The target is D-alanyl-D-alanine dipeptidase from a BD1-7 clade bacterium.

Target sequence: MPNKTTLTNLQSRFINVEDALNHVVIDVKYAGTDNFIGDPIDGYLASKVYLTPEAVKALESVETRALNTGYRLKIYDGYRPQRAVDHFIRWANDAADIRQQARFYPTLSKQALFEKGYLFEHSSHSRGSTLDLTLVDSSAPENELDMGTEFDFFDETSHTHNASITTQHAKNRQLLVDIMAASGFINAPVEWWHFTLANEPFTNTYFNWDIC

Starting binder: RRTAREIAAAMEEDLALIVEEGRDDPEEAVSILEFRLELLQRRADQPRLTPEERERVRRRAEVLVSALESLPDPGPRGRAVADQARALVRRLGR

All structures and binding outcomes here are computed predictions, not measurements.

## Trial 1: I32T

Problem: Does I32T make the binder stick better to the target?

Solution: No, predicted binding worsens. Threonine puts a small polar group in the binder's second helix, but neither version docks convincingly, so contacts cannot explain the difference.

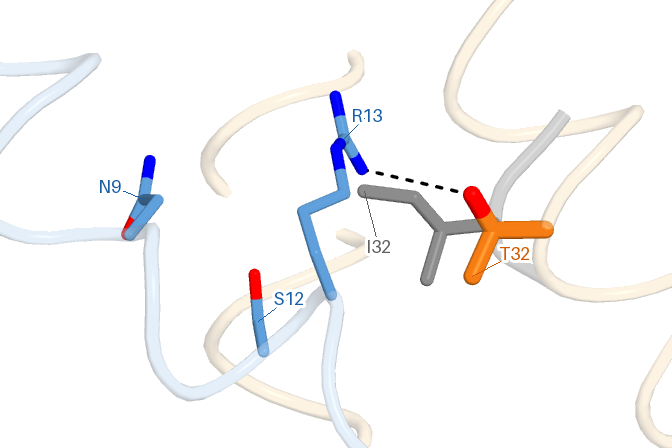
I32T near target Asn9, Ser12 and Arg13, with the old side chain gray, the new orange and target residues blue. Each close-up shows one of several predicted models, with close polar atoms joined by dashes; a bond that most other predictions lack is treated as absent in the text.

## Trial 2: I32D and F35W

Problem: Do I32D and F35W leave affinity intact?

Solution: No, predicted affinity drops. The second helix gains a charge and a larger ring, yet placement on the target remains uncertain.

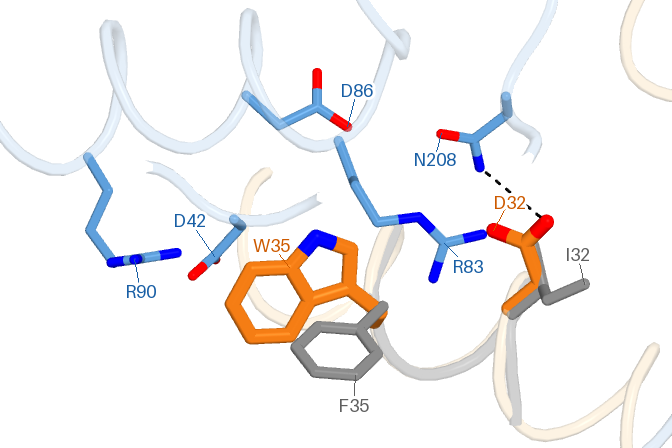
F35W and I32D near target Asp42, Arg83, Asp86, Arg90 and Asn208, with the old binder overlaid on the new pose.

## Trial 3: L17E and D24G

Problem: Does the L17E, D24G variant bind more tightly than the starting design?

Solution: No, less tightly in the prediction. These first-helix substitutions add one acid and remove another, leaving no reliable binding mode to interpret.

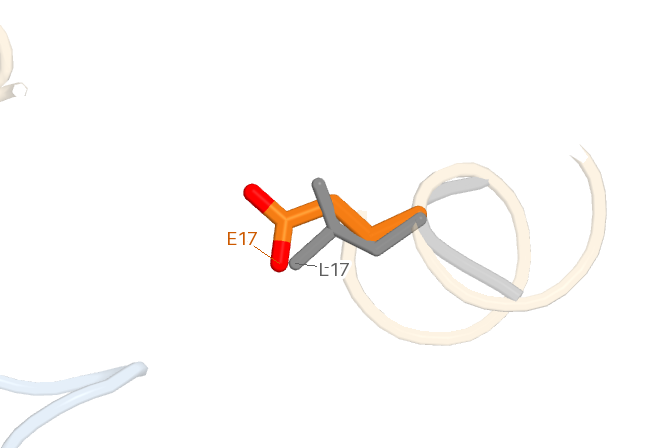
L17E, with the old binder overlaid on the new pose and no target residue close enough to draw.

## Trial 4: I32M

Problem: Is binding preserved with I32M?

Solution: Preserved and greatly improved, as modelled. The binder now settles into place, with its Met32 against target Arg13. Long, flexible methionine may lie along arginine's hydrocarbon stem better than the shorter isoleucine, threonine or aspartate. This becomes the current lead.

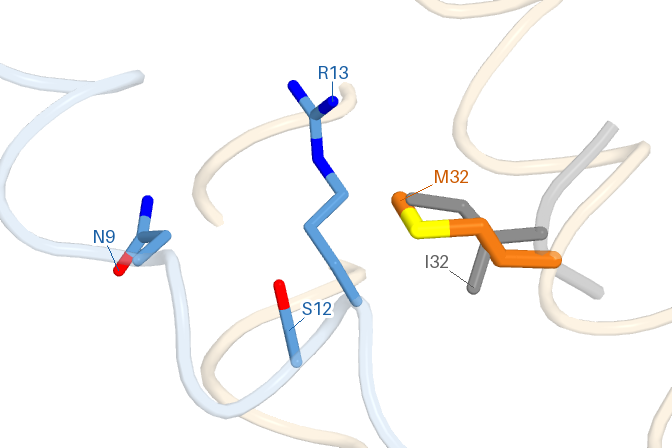
I32M near target Asn9, Ser12 and Arg13.

## Trial 5: E13W and I18T

Problem: Do E13W and I18T help the binder stick?

Solution: No, predicted binding is far worse. In the first helix, Glu13 grazes target Lys48, whereas Trp13 rests on target Cys212. Either residue at binder position 18 only brushes target Ser12. Binder Leu17 gains packing on target Gln11, but binder Arg2 loses its hold on target Glu18 and Ser47, possibly the greater cost.

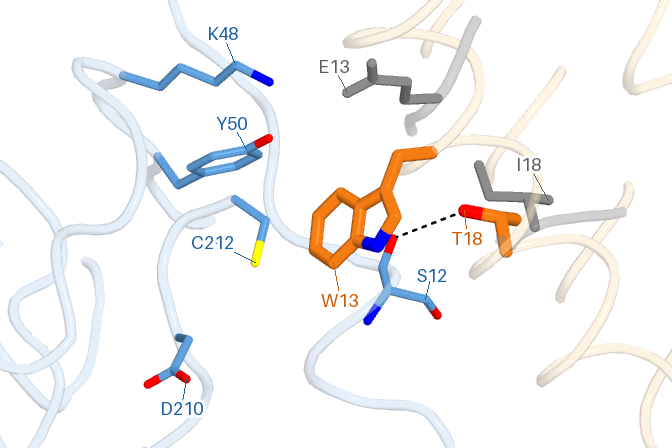
E13W and I18T near target Ser12, Lys48, Tyr50, Asp210 and Cys212.

## Trial 6: F35A

Problem: Does F35A leave affinity intact?

Solution: No, computed affinity drops. From the second helix, Phe35 covers target Ile15 and Pro53, while alanine reaches neither. Other contacts shift too, but uncovering this nonpolar patch is the likely cause.

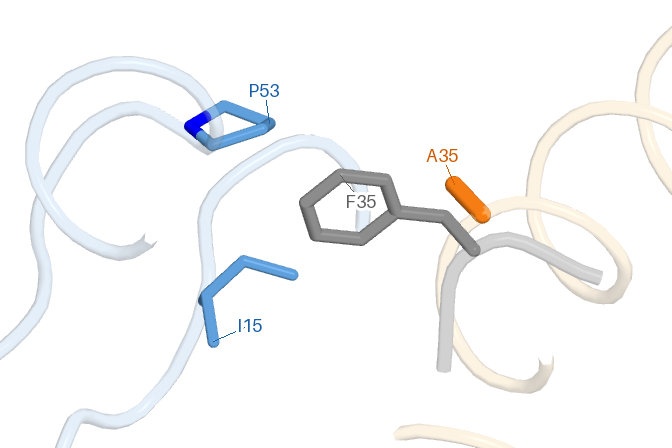
F35A beside target Ile15 and Pro53.

## Trial 7: R2K and E20Y

Problem: Does the R2K, E20Y variant bind more tightly than the current lead?

Solution: No, it is predicted to bind less tightly. In the binder's opening loop, Lys2 keeps arginine's salt bridge to target Glu18 and hydrogen bond to the target's Ser47 backbone, but stops packing on Glu18. First-helix position 20 makes no lasting contact either way. Binder Arg60 also loses its salt bridge to target Asp19. Neither substitution can be singled out.

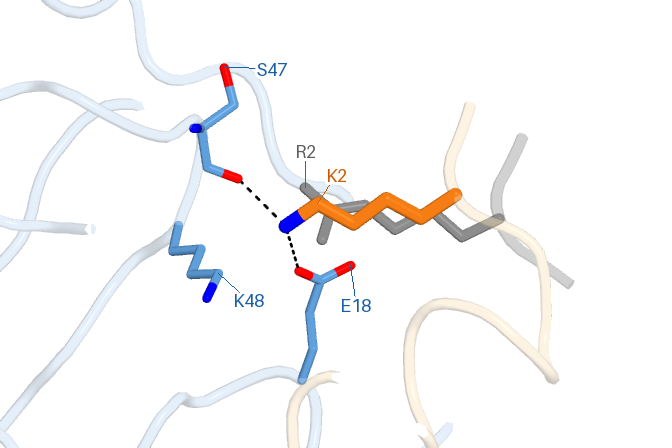
R2K near target Glu18, Ser47 and Lys48.

## Trial 8: R43E

Problem: Is binding preserved with R43E?

Solution: No, it is sharply reduced in the model. Arg43, in the second helix, hydrogen-bonds to the target's Asp19 backbone and Asn22, and packs against Ala20 and Asn22. With glutamate, reliable docking disappears. Its side chain cannot donate those bonds and is probably repelled by the target's Asp19.

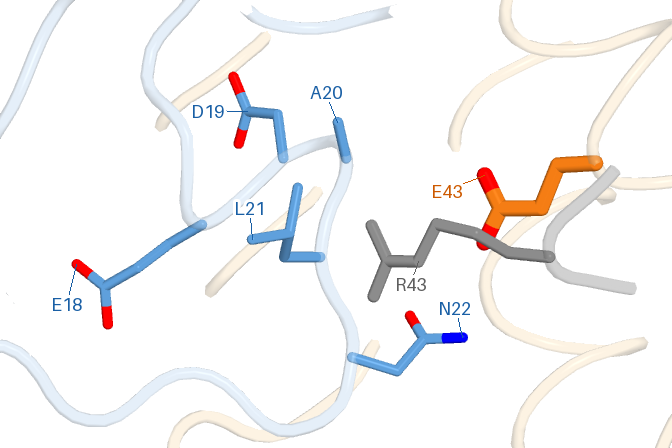
R43E beside target Glu18 through Asn22.

## Trial 9: E53I

Problem: Does E53I make the binder stick better?

Solution: Yes, predicted binding improves. Third-helix Glu53 hydrogen-bonds to target His23, while Ile53 instead leans on target Asn22. Nonpolar packing may be worth more here than a bond that water can replace, even though binder Arg2 and Gln46 shed contacts. E53I joins the current lead.

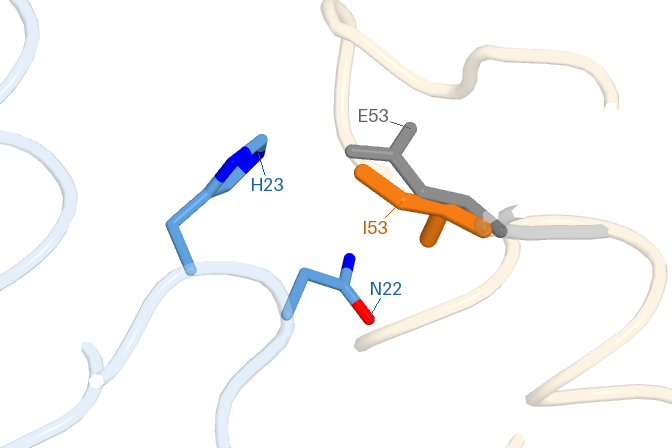
E53I near target Asn22 and His23.

## Trial 10: R43Q and Q46E

Problem: Do R43Q and Q46E leave affinity intact?

Solution: Predicted affinity actually increases. Binder Gln43 retains the bond to the target's Asp19 backbone and packing on Ala20 and Asn22, suggesting that a neutral donor suffices. In the following binder loop, Gln46 only skims target Asn22 and Thr64, whereas Glu46 hydrogen-bonds to Asn22 and His23 and packs on His23. Binder Arg56 also gains a bond to the target's Asn22 backbone. Both substitutions carry forward, their contributions unseparated.

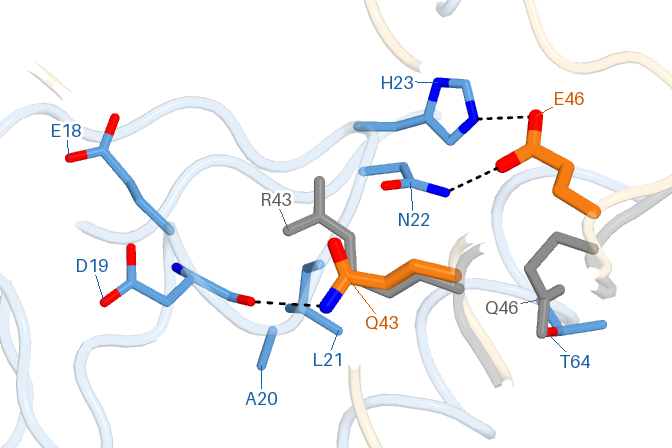
R43Q and Q46E near target Glu18 through His23, and Thr64.

## Trial 11: E28L and R56Y

Problem: Does the E28L, R56Y variant bind more tightly than the current lead?

Solution: No, less tightly by prediction. Second-helix Glu28 forms a salt bridge with target Arg13, and third-helix Arg56 bonds to the target's Asn22 backbone. Neither replacement keeps a stable contact, so either loss could matter.

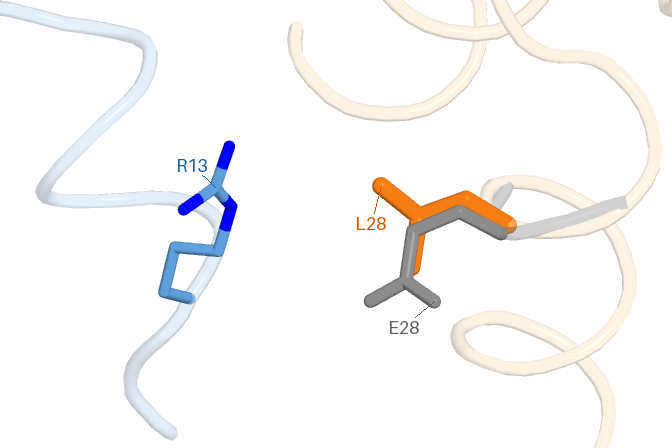
E28L beside target Arg13.

## Trial 12: R1Q and I7L

Problem: Is binding preserved with R1Q and I7L?

Solution: Preserved and improved, the model predicts. The binder's first residue stays clear of the target in both forms. In the first helix, Ile7 grazes target Asp19, while Leu7 packs on target Glu18. Binder Arg2 regains packing on Glu18, and binder Arg60 bonds to the Asp19 backbone. Leucine's different branching may fit better, though it is not tested alone. Both substitutions enter the current lead.

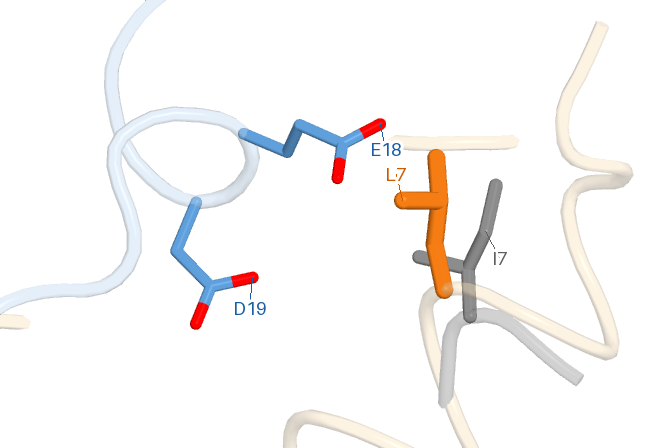
I7L near target Glu18 and Asp19.

## Trial 13: E28D

Problem: Does E28D make the binder stick better?

Solution: No, predicted binding stays roughly where it is. The shorter second-helix acid still forms the salt bridge with target Arg13, so length seems unimportant. The current lead keeps Glu28.

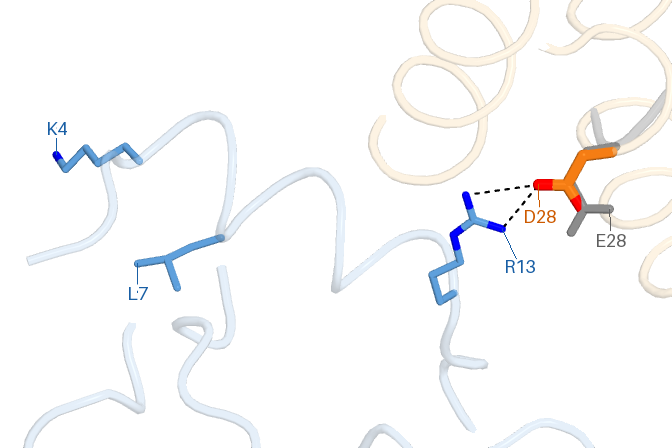
E28D near target Lys4, Leu7 and Arg13.

## Trial 14: E13D

Problem: Does E13D leave affinity intact?

Solution: Yes, predicted affinity is intact. First-helix Glu13 now pairs with target Lys48, and the shorter aspartate loses that salt bridge, which appears dispensable. The current lead is unchanged.

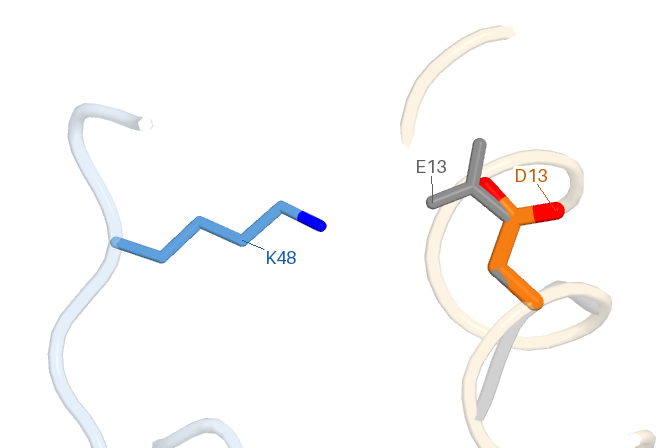
E13D beside target Lys48.

## Trial 15: R2K

Problem: Does the R2K variant bind more tightly than the current lead?

Solution: No, about as tightly in the model. Binder Lys2 reproduces arginine's contacts with target Glu18 and Ser47, packing included. This hints that E20Y contributes to the drop in trial 7, although that background differs. Arg2 stays.

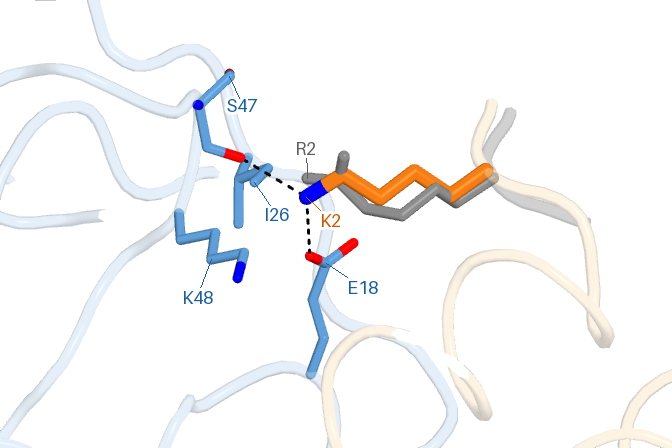
R2K near target Glu18, Ile26, Ser47 and Lys48.

## Trial 16: M11V and L39I

Problem: Is binding preserved with M11V and L39I?

Solution: No, predicted binding is reduced. First-helix position 11 still packs on target Asp19, and second-helix position 39 on target Ala20. However, binder Gln43 loses contacts with target Asn22, and binder Arg42 approaches the like-charged target Lys57. Both new side chains branch near the backbone, which may shift the helices.

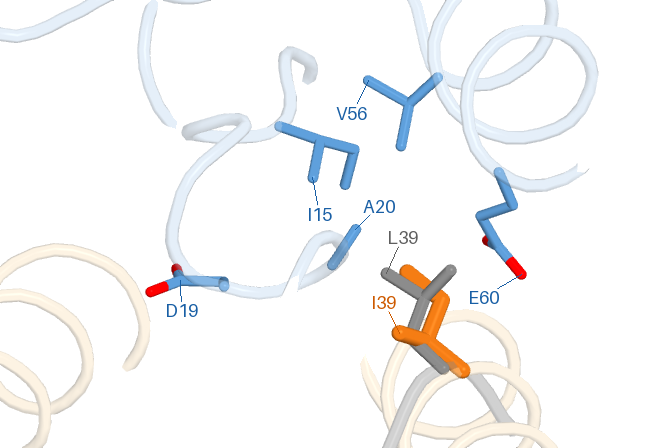
L39I near target Ile15, Asp19, Ala20, Val56 and Glu60.

## Trial 17: R48Y and R56S

Problem: Do R48Y and R56S make the binder stick better?

Solution: No, predicted binding is about the same. Loop residue Arg48 has no lasting partner, while Tyr48 packs on target Leu67 and hydrogen-bonds to target Asn68. Binder Ser56 loses arginine's bond to target Asn22, and binder Glu46 loses contacts and nears the target's acidic Glu63. Gains and losses may cancel, and neither substitution is kept.

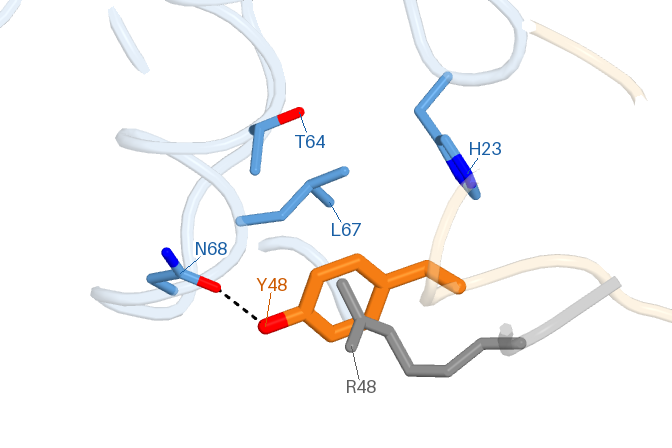
R48Y near target His23, Thr64, Leu67 and Asn68.

## What this target wants

The best design comes from trial 12. It carries R1Q, I7L, I32M, R43Q, Q46E and E53I, and is predicted to bind far better than the start, with a confidently modelled interface.

Final binder: QRTARELAAAMEEDLALIVEEGRDDPEEAVSMLEFRLELLQRQADEPRLTPEIRERVRRRAEVLVSALESLPDPGPRGRAVADQARALVRRLGR

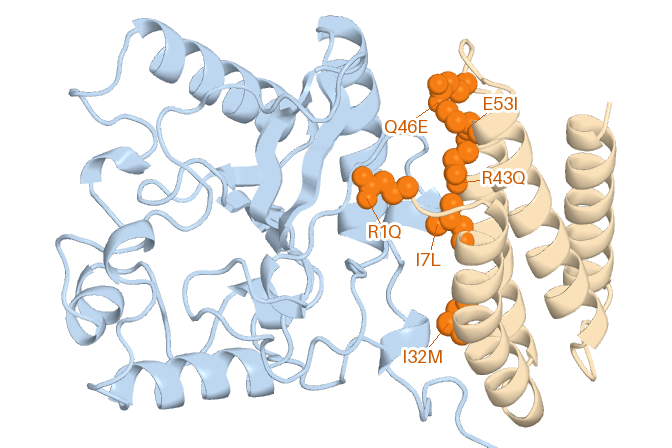
The final complex, with the target pale blue, the binder pale orange and substituted side chains as orange spheres.

The predictions favor a second binder helix with methionine at 32 against target Arg13 and phenylalanine at 35 over target Ile15 and Pro53. An acid of either length suits binder position 28, also facing Arg13.

Along the target's Glu18 to His23 stretch, they favor a hydrogen-bond donor at binder position 43 and isoleucine at 53, with Leu7 and Glu46 each supported as part of a pair. Arginine or lysine serves at binder position 2, opposite target Glu18. Binder Arg36, Arg42 and Arg60 add polar contacts but are never varied.

The predictions argue against an acid at binder position 43, a short side chain at 32 or 35, and the pairings E13W with I18T, E28L with R56Y, and M11V with L39I.